Side-chain changes in a minibinder against an LprI-like domain from Asticcacaulis

A methionine, placed where a glycine-rich loop enters a helix, marks the site studied on the lysozyme inhibitor LprI-like N-terminal domain-containing protein of Asticcacaulis. All structures and binding outcomes described here were predicted computationally, and none was measured in an assay.

Target sequence: MLRYLTLAIIVFSASEAAAQSPDCVNAMTQADMNICADRDYARADAELNRIYKQVRETLKPDAKATQLLITAQRQWIGFRDATCGLEAYPNTGGSMYGMVLTTCKTGLTDARTKDLTGILER

Starting binder, 79 residues: SKDIRKFAKELDKLLDKYFEYGEKNEKVPEELREKAKEVAKKYRKKGFSEELLKAIEQFFEGKLPFKELFEQYLKELRR

The two are predicted to dock like this:
Amino acid sequence: MLRYLTLAIIVFSASEAAAQSPDCVNAMTQADMNICADRDYARADAELNRIYKQVRETLKPDAKATQLLITAQRQWIGFRDATCGLEAYPNTGGSMYGMVLTTCKTGLTDARTKDLTGILER
Amino acid sequence: SKDIRKFAKELDKLLDKYFEYGEKNEKVPEELREKAKEVAKKYRKKGFSEELLKAIEQFFEGKLPFKELFEQYLKELRR
């Protein structure tokens, strides 16, 4: 029983992440460019979620401030999606659509994180 | 504007062909490089940024990374 568990863990822990990282400075394929854009968005989204949670904790004793933050974040999500849909619209049905959309969302997400970080510094 | 929408479709067509050759591990043909120059010349007359149009020509000549072309394109979309 113990022998089977040890063997499975060793096989998966070391090699696959390093072998599948595209060169995002010099990406040469559509697939690599999309992977790089998605990875950068995931970074931005994770950081926003981290900062948002910190702001929630700072505001937690104040129910009204907390509700205002929740409402603002919901409205910001709608703003992000509509704004980036408009920016990507000229590329509808084309090879750059996904990259324009995702890159737009990354930029707005980073800007939102900056704004929310400002709340923590007050 | 109508010009940015037409440009976006023309650039997408060029890039679709570029990536097709890349997927096959084939060199970009001279015809595609010539078409890219024609697109750049057309939109230079319409007031598109010189930085973008040079980036198009340089990318299809193999002299510029795609990321730099894409960044110039985003700047044009946002003008």
């Amino acid at each position: 029983m113990l022998r089977y568990l040890t063997l499975a863990i060793i096989v998966f822990s070391a090699s696959e992440a390093a072998a599948q990282s595209p060169d995002c400075v010099n990406a040469m394929t559509q697939a690599d460019m999309n992977i790089c854009a998605d990875r950068d968005y995931a970074r931005a989204d994770a950081e926003l979620n981290r900062i948002y949670k910190q702001v929630r904790e700072t505001l937690k004793p104040d129910a009204k401030a907390t509700q205002l933050l929740i409402t603002a974040q919901r409205q910001w999500i709608g703003f992000r999606d509509a704004t980036c849909g408009l920016e990507a619209y000229p590329n509808t049905g084309g090879s750059m659509y996904g990259m324009v959309l995702t890159t737009c969302k990354t930029g707005l997400t980073d800007a939102r994180t900056k704004d929310l970080t400002g709340i923590l510094e007050r | 504007s109508k010009d940015i929408r037409k440009f976006a479709k023309e650039l997408d067509k060029l890039l679709d062909k570029y990536f097709e050759y890349g997927e096959k591990n084939e060199k970009v043909p001279e015809e595609l490089r010539e078409k890219a120059k024609e697109v750049a010349k057309k939109y230079r007359k319409k007031g598109f940024s010189e930085e973008l149009l040079k980036a198009i020509e340089q990318f299809f000549e193999g002299k510029l990374p795609f990321k730099e072309l894409f960044e110039q394109y985003l700047k044009e979309l946002r003008r």

The binder initially faced this methionine, M96, and its surroundings with helices 1 and 4. Each mutant was made from the current lead and compared with it. Below, changed positions belong to the binder and their contact partners to the target.

(1) With R5→V and A8→L introduced in helix 1, predicted affinity fell sharply. Both original residues lay against target P90; L8 still did, while V5 only grazed it. Binder L11 lost M96, and binder D12 lost its hydrogen bond to the M96 backbone. The larger leucine may have pushed the helix off the loop, although neither change was tested alone.

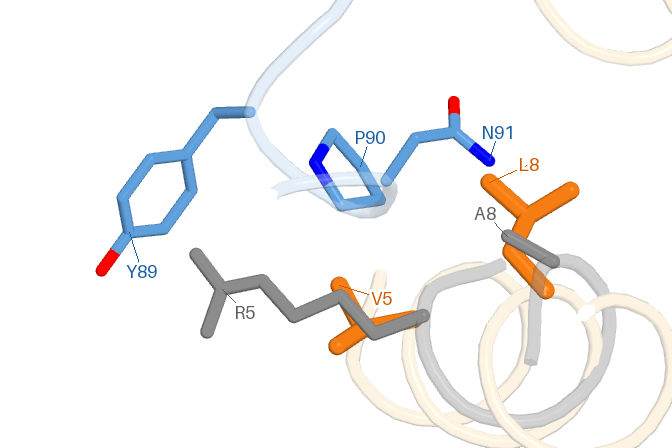
A8→L and R5→V beside target Y89, P90 and N91, with old side chains gray, new ones orange and target residues blue. Only one of the repeated predictions is pictured each time, with dashes for its possible hydrogen bonds; the text goes by what most predictions agree on, which may be fewer bonds.

(2) The mutant carrying L15→A and F70→Q was predicted to bind about as well as the current lead. A15, in helix 1, still reached target M96. Q70, in helix 4, kept V100 and T103 but gave up M96 and M99. New contacts from binder Y18 and F59 to target M33 may have compensated.

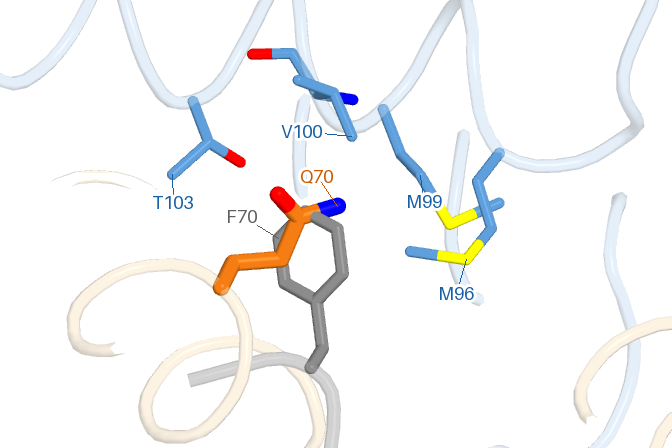
F70→Q with target M96, M99, V100 and T103.

(3) Once R5→A and L77→K were introduced, the modelled binding was neither tighter nor weaker. A5 scarcely reached target P90. In helix 4, K77 exchanged the leucine's nonpolar contacts with P90 and V100 for packing against E87 and a hydrogen bond to its backbone. The long arginine at position 5 thus appeared dispensable, which shifted suspicion in the first mutant towards L8.

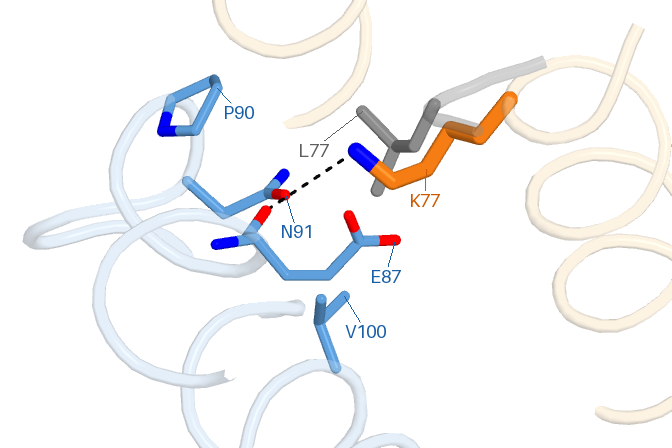
L77→K with target E87, P90, N91 and V100.

(4) With F66→I and L74→K in helix 4, the binder was predicted to underperform the current lead. F66 had rested on target M33 and M99, whereas I66 touched A27 and M33. K74 left V100 and hydrogen-bonded to T103. Aromatic rings pack well against methionine, and the new polar bond probably did not repay the lost nonpolar contacts.

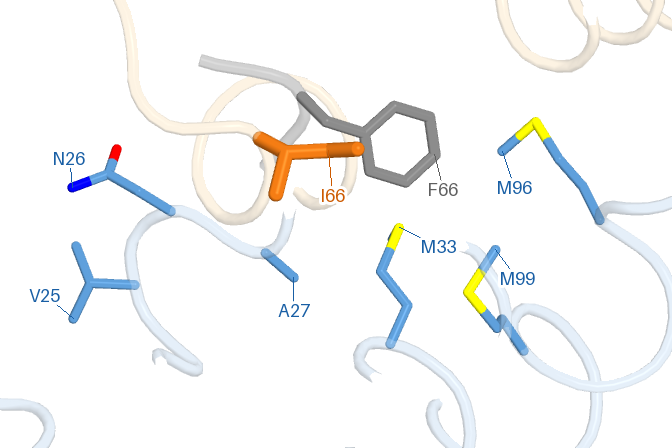
F66→I with target V25, N26, A27, M33, M96 and M99.

(5) The binder was altered by D12→E, E68→N and F70→Y, and its predicted grip loosened. E12, in helix 1, retained hydrogen bonds to target N91 and the M96 backbone, but bonded to the backbone of S95 instead of its side chain. Position 68 had no stable contact either way. Y70 kept the ring's packing and added hydrogen bonds to T103 and the M99 and V100 backbone, yet binder L74 and L77 both lost V100. Accommodating the hydroxyl may have disturbed helix 4.

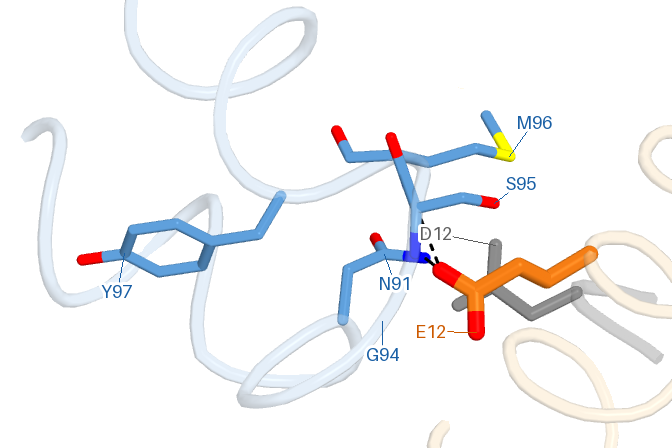
D12→E with target N91, G94, S95, M96 and Y97.

(6) Grafting E23→D and Y73→N onto the current lead greatly weakened its computed hold. E23, in helix 1, had only brushed target T29, and D23 made no lasting contact. Y73, in helix 4, had both hydrogen-bonded to N91 and packed against N91 and M96; N73 kept only M96. The likelier cause was that asparagine was too short to do both jobs.

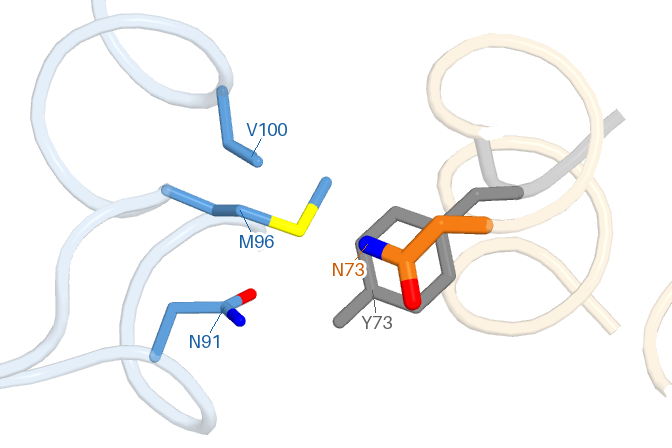
Y73→N with target N91, M96 and V100.

(7) With K9→R, D12→L and D16→Q in helix 1, predicted affinity dropped steeply. The mutant could not be placed reliably on the target, so its contacts were unknown. Previously, K9 had grazed target T92, D12 had bonded to N91, S95 and the M96 backbone, and D16 to S95. A leucine side chain cannot accept hydrogen bonds, making position 12 a plausible source of the loss.

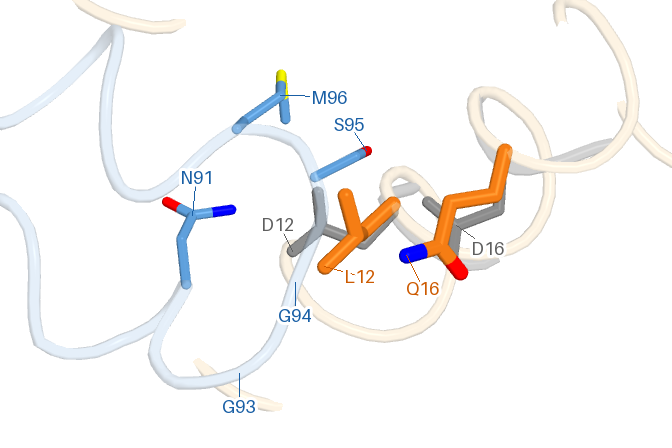
D12→L and D16→Q, overlaid on the earlier design's pose, with target N91, G93, G94, S95 and M96.

(8) The combination of A8→L and L11→F in helix 1 was predicted to be strongly detrimental. L8 still met target P90 and F11 still met M96, but binder D12 lost N91, G94 and the M96 backbone. Both mutants containing L8 had now disrupted D12, suggesting that bulk here kept the carboxylate from seating against the loop.

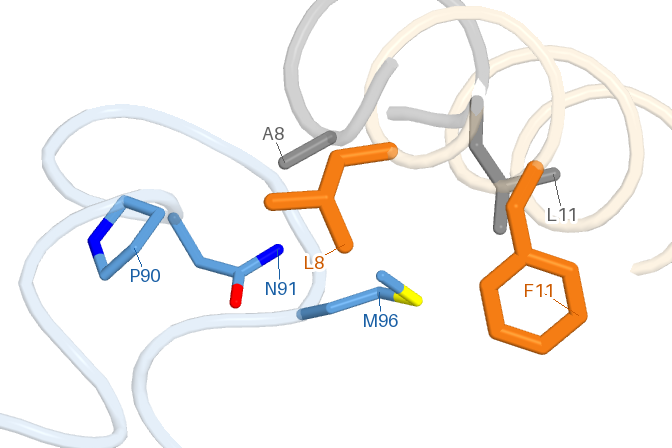
A8→L and L11→F with target P90, N91 and M96.

(9) Once I4→M and D12→E were introduced in helix 1, the binder was predicted to bind more tightly, and this mutant became the current lead. M4 packed against target P90, which isoleucine had hardly reached. E12 preserved the bonds to N91 and the M96 backbone, though not to S95. Since E12 had also appeared in the weaker fifth mutant, the methionine's longer reach may have mattered, but the two changes were not separated.

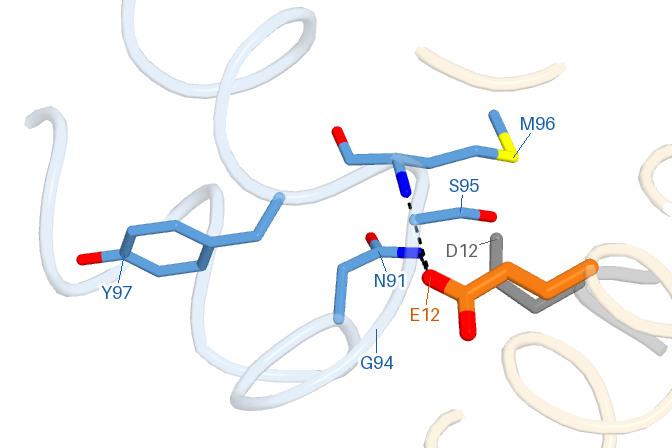
D12→E with target N91, G94, S95, M96 and Y97.

(10) With D16→K and S49→G in place, the binder fell short of the current lead in predicted binding. D16 had hydrogen-bonded to target S95, whereas K16 found no stable partner. Loop position 49 was out of contact throughout. Losing an acceptor for the serine hydroxyl offered the simplest explanation, although glycine could also have loosened the binder's loop.

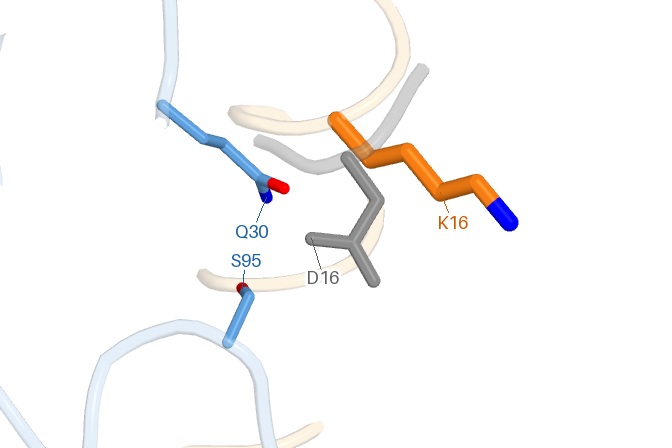
D16→K with target Q30 and S95.

(11) The changes E12→V and R78→L loosened the modelled grip severely, and no dependable binding pose emerged. E12 had bonded to target N91 and the M96 backbone, and R78, in helix 4, had formed a salt bridge with E87. Nonpolar side chains could reproduce neither interaction, so either loss may have been responsible.

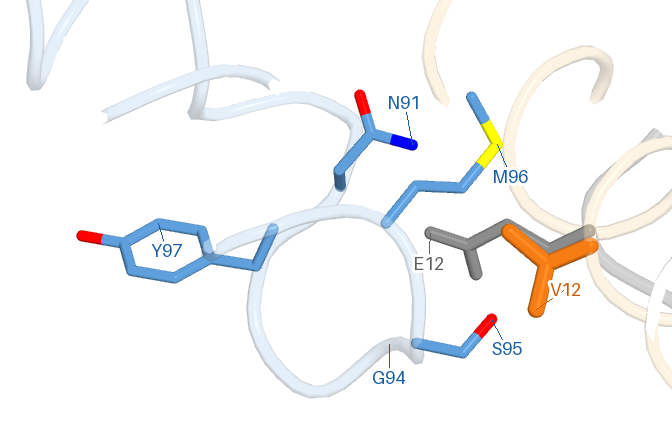
E12→V, overlaid on the earlier design's pose, with target N91, G94, S95, M96 and Y97.

(12) Adding L15→Q, F70→R and Y73→A to the current lead greatly reduced its expected hold. The position of this mutant on the target was also uncertain. All the original residues had packed against target M96, and Y73 had bonded to N91. Stripping this nonpolar cover while putting a charge beside M99 and V100 was probably too disruptive.

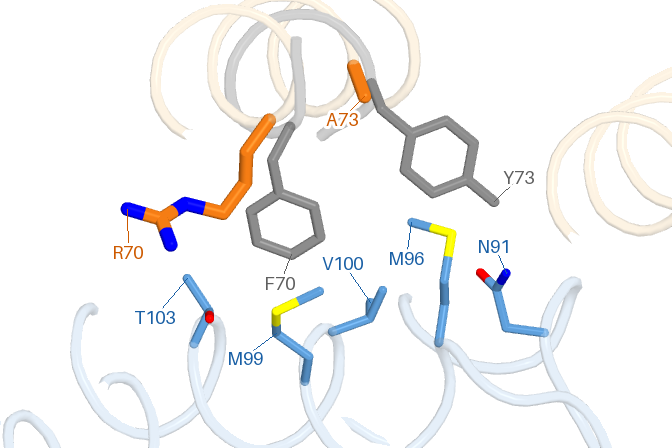
F70→R and Y73→A, overlaid on the earlier design's pose, with target N91, M96, M99, V100 and T103.

(13) With F19→Y, F66→V and F70→N introduced, predicted affinity fell markedly. Y19, in helix 1, kept target T29, Q30 and M33 but lost M28. V66 retained M33 and M99, while N70 kept only T103, losing M96, M99 and V100. Binder M4, R5 and A8 all left P90. As Q70 had been tolerated earlier, shrinking both helix 4 rings together may have shifted the whole binder.

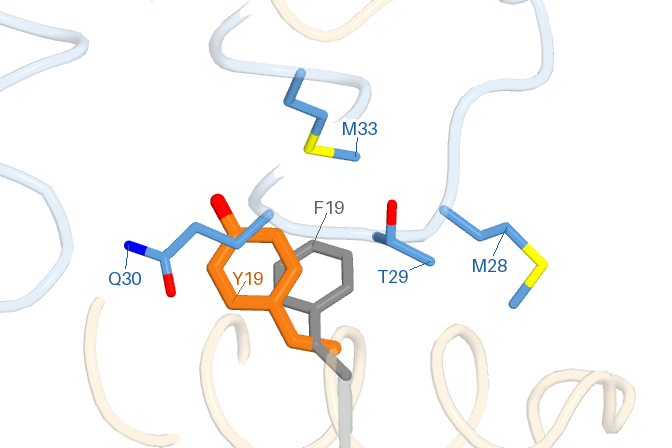
F19→Y with target M28, T29, Q30 and M33.

(14) The mutant bearing F19→W and E23→M in helix 1 was predicted to be an improvement and became the current lead. W19 gave up target M28 and M33, kept T29 and Q30, and hydrogen-bonded to Q30, as an indole NH can. Position 23 made no stable contact before or after. Binder F66 gained Q30 and F70 gained M33, so closer seating of helix 4 may have contributed.

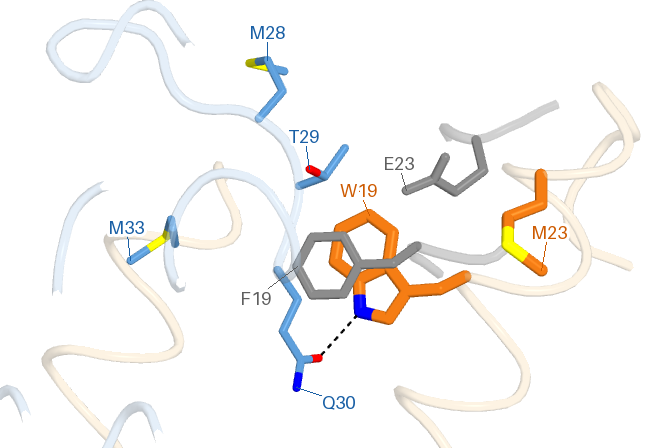
F19→W and E23→M with target M28, T29, Q30 and M33.

(15) Once W19→Q and G22→A in helix 1 and K27→E in the following loop were introduced, modelled binding tightened, and all were carried forward. None of the new residues held a stable target contact, so the tryptophan's interactions with T29 and Q30 vanished. However, binder P65 now met target M28, and the F66 backbone bonded to that of A27. Removing the indole may have let this target loop approach, and alanine may have steadied the binder's helix; direct contacts did not explain the gain.

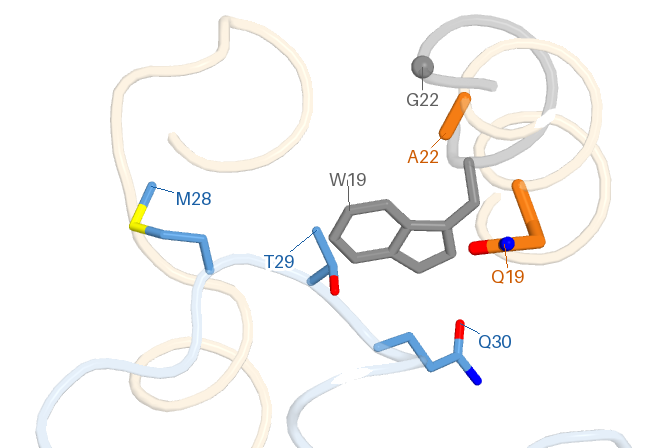
W19→Q and G22→A with target M28, T29 and Q30.

(16) With K9→R, F66→L and R78→K in place, the binder was predicted to trail the current lead by a wide margin. R9 lost the lysine's bond to the target T92 backbone, and K78 touched E87 without a salt bridge. L66 kept T29 and M33 but lost Q30, M99 and the backbone bonds to A27 and M28. Binder P65 lost M28, and K67 its bonds to the C24 and V25 backbone. The phenyl ring had plausibly positioned this whole segment.

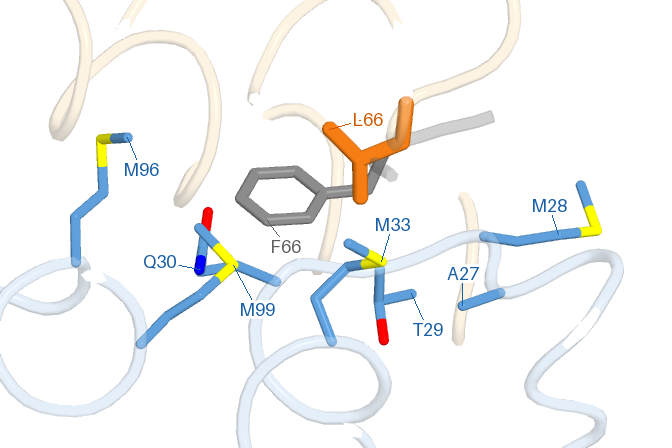
F66→L with target A27, M28, T29, Q30, M33, M96 and M99.

The best design was the fifteenth mutant, which differed from the start by I4→M, D12→E, F19→Q, G22→A, E23→M and K27→E. It was predicted to bind far better than the starting binder, with a confidently modelled interface.

Final sequence: SKDMRKFAKELEKLLDKYQEYAMKNEEVPEELREKAKEVAKKYRKKGFSEELLKAIEQFFEGKLPFKELFEQYLKELRR

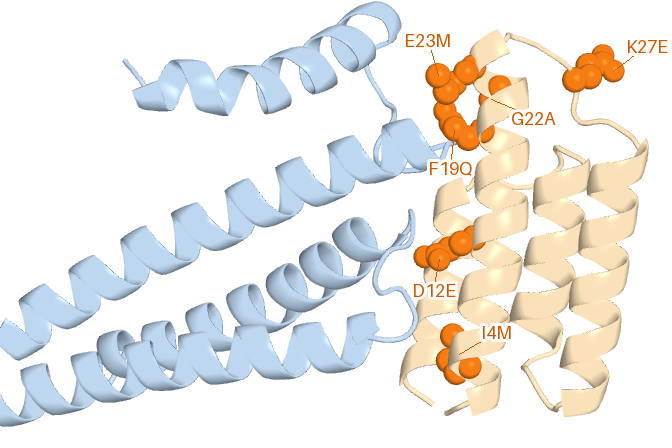
The whole final complex, with the target pale blue, the binder pale orange and side chains differing from the start as orange spheres.

Although changes were always tested in groups, the predictions favored a consistent pattern. The target loop from P90 to M96 was best met by an acidic residue at binder position 12, aspartate at 16 for S95, and tyrosine at 73 to span N91 and M96. Target P90 suited a small alanine at 8, with methionine at 4 alongside. The nonpolar surface of M33, M99 and V100 favored phenylalanine at 66 and accommodated phenylalanine at 70 and leucine at 74, while arginine at 78 paired with E87. Positions 5, 15 and 77 were more permissive, and 19 needed no aromatic ring in the final context. The predictions argued against bulk at 8, nonpolar residues at 12, lysine at 16, aliphatic replacements at 66 and short side chains at 73.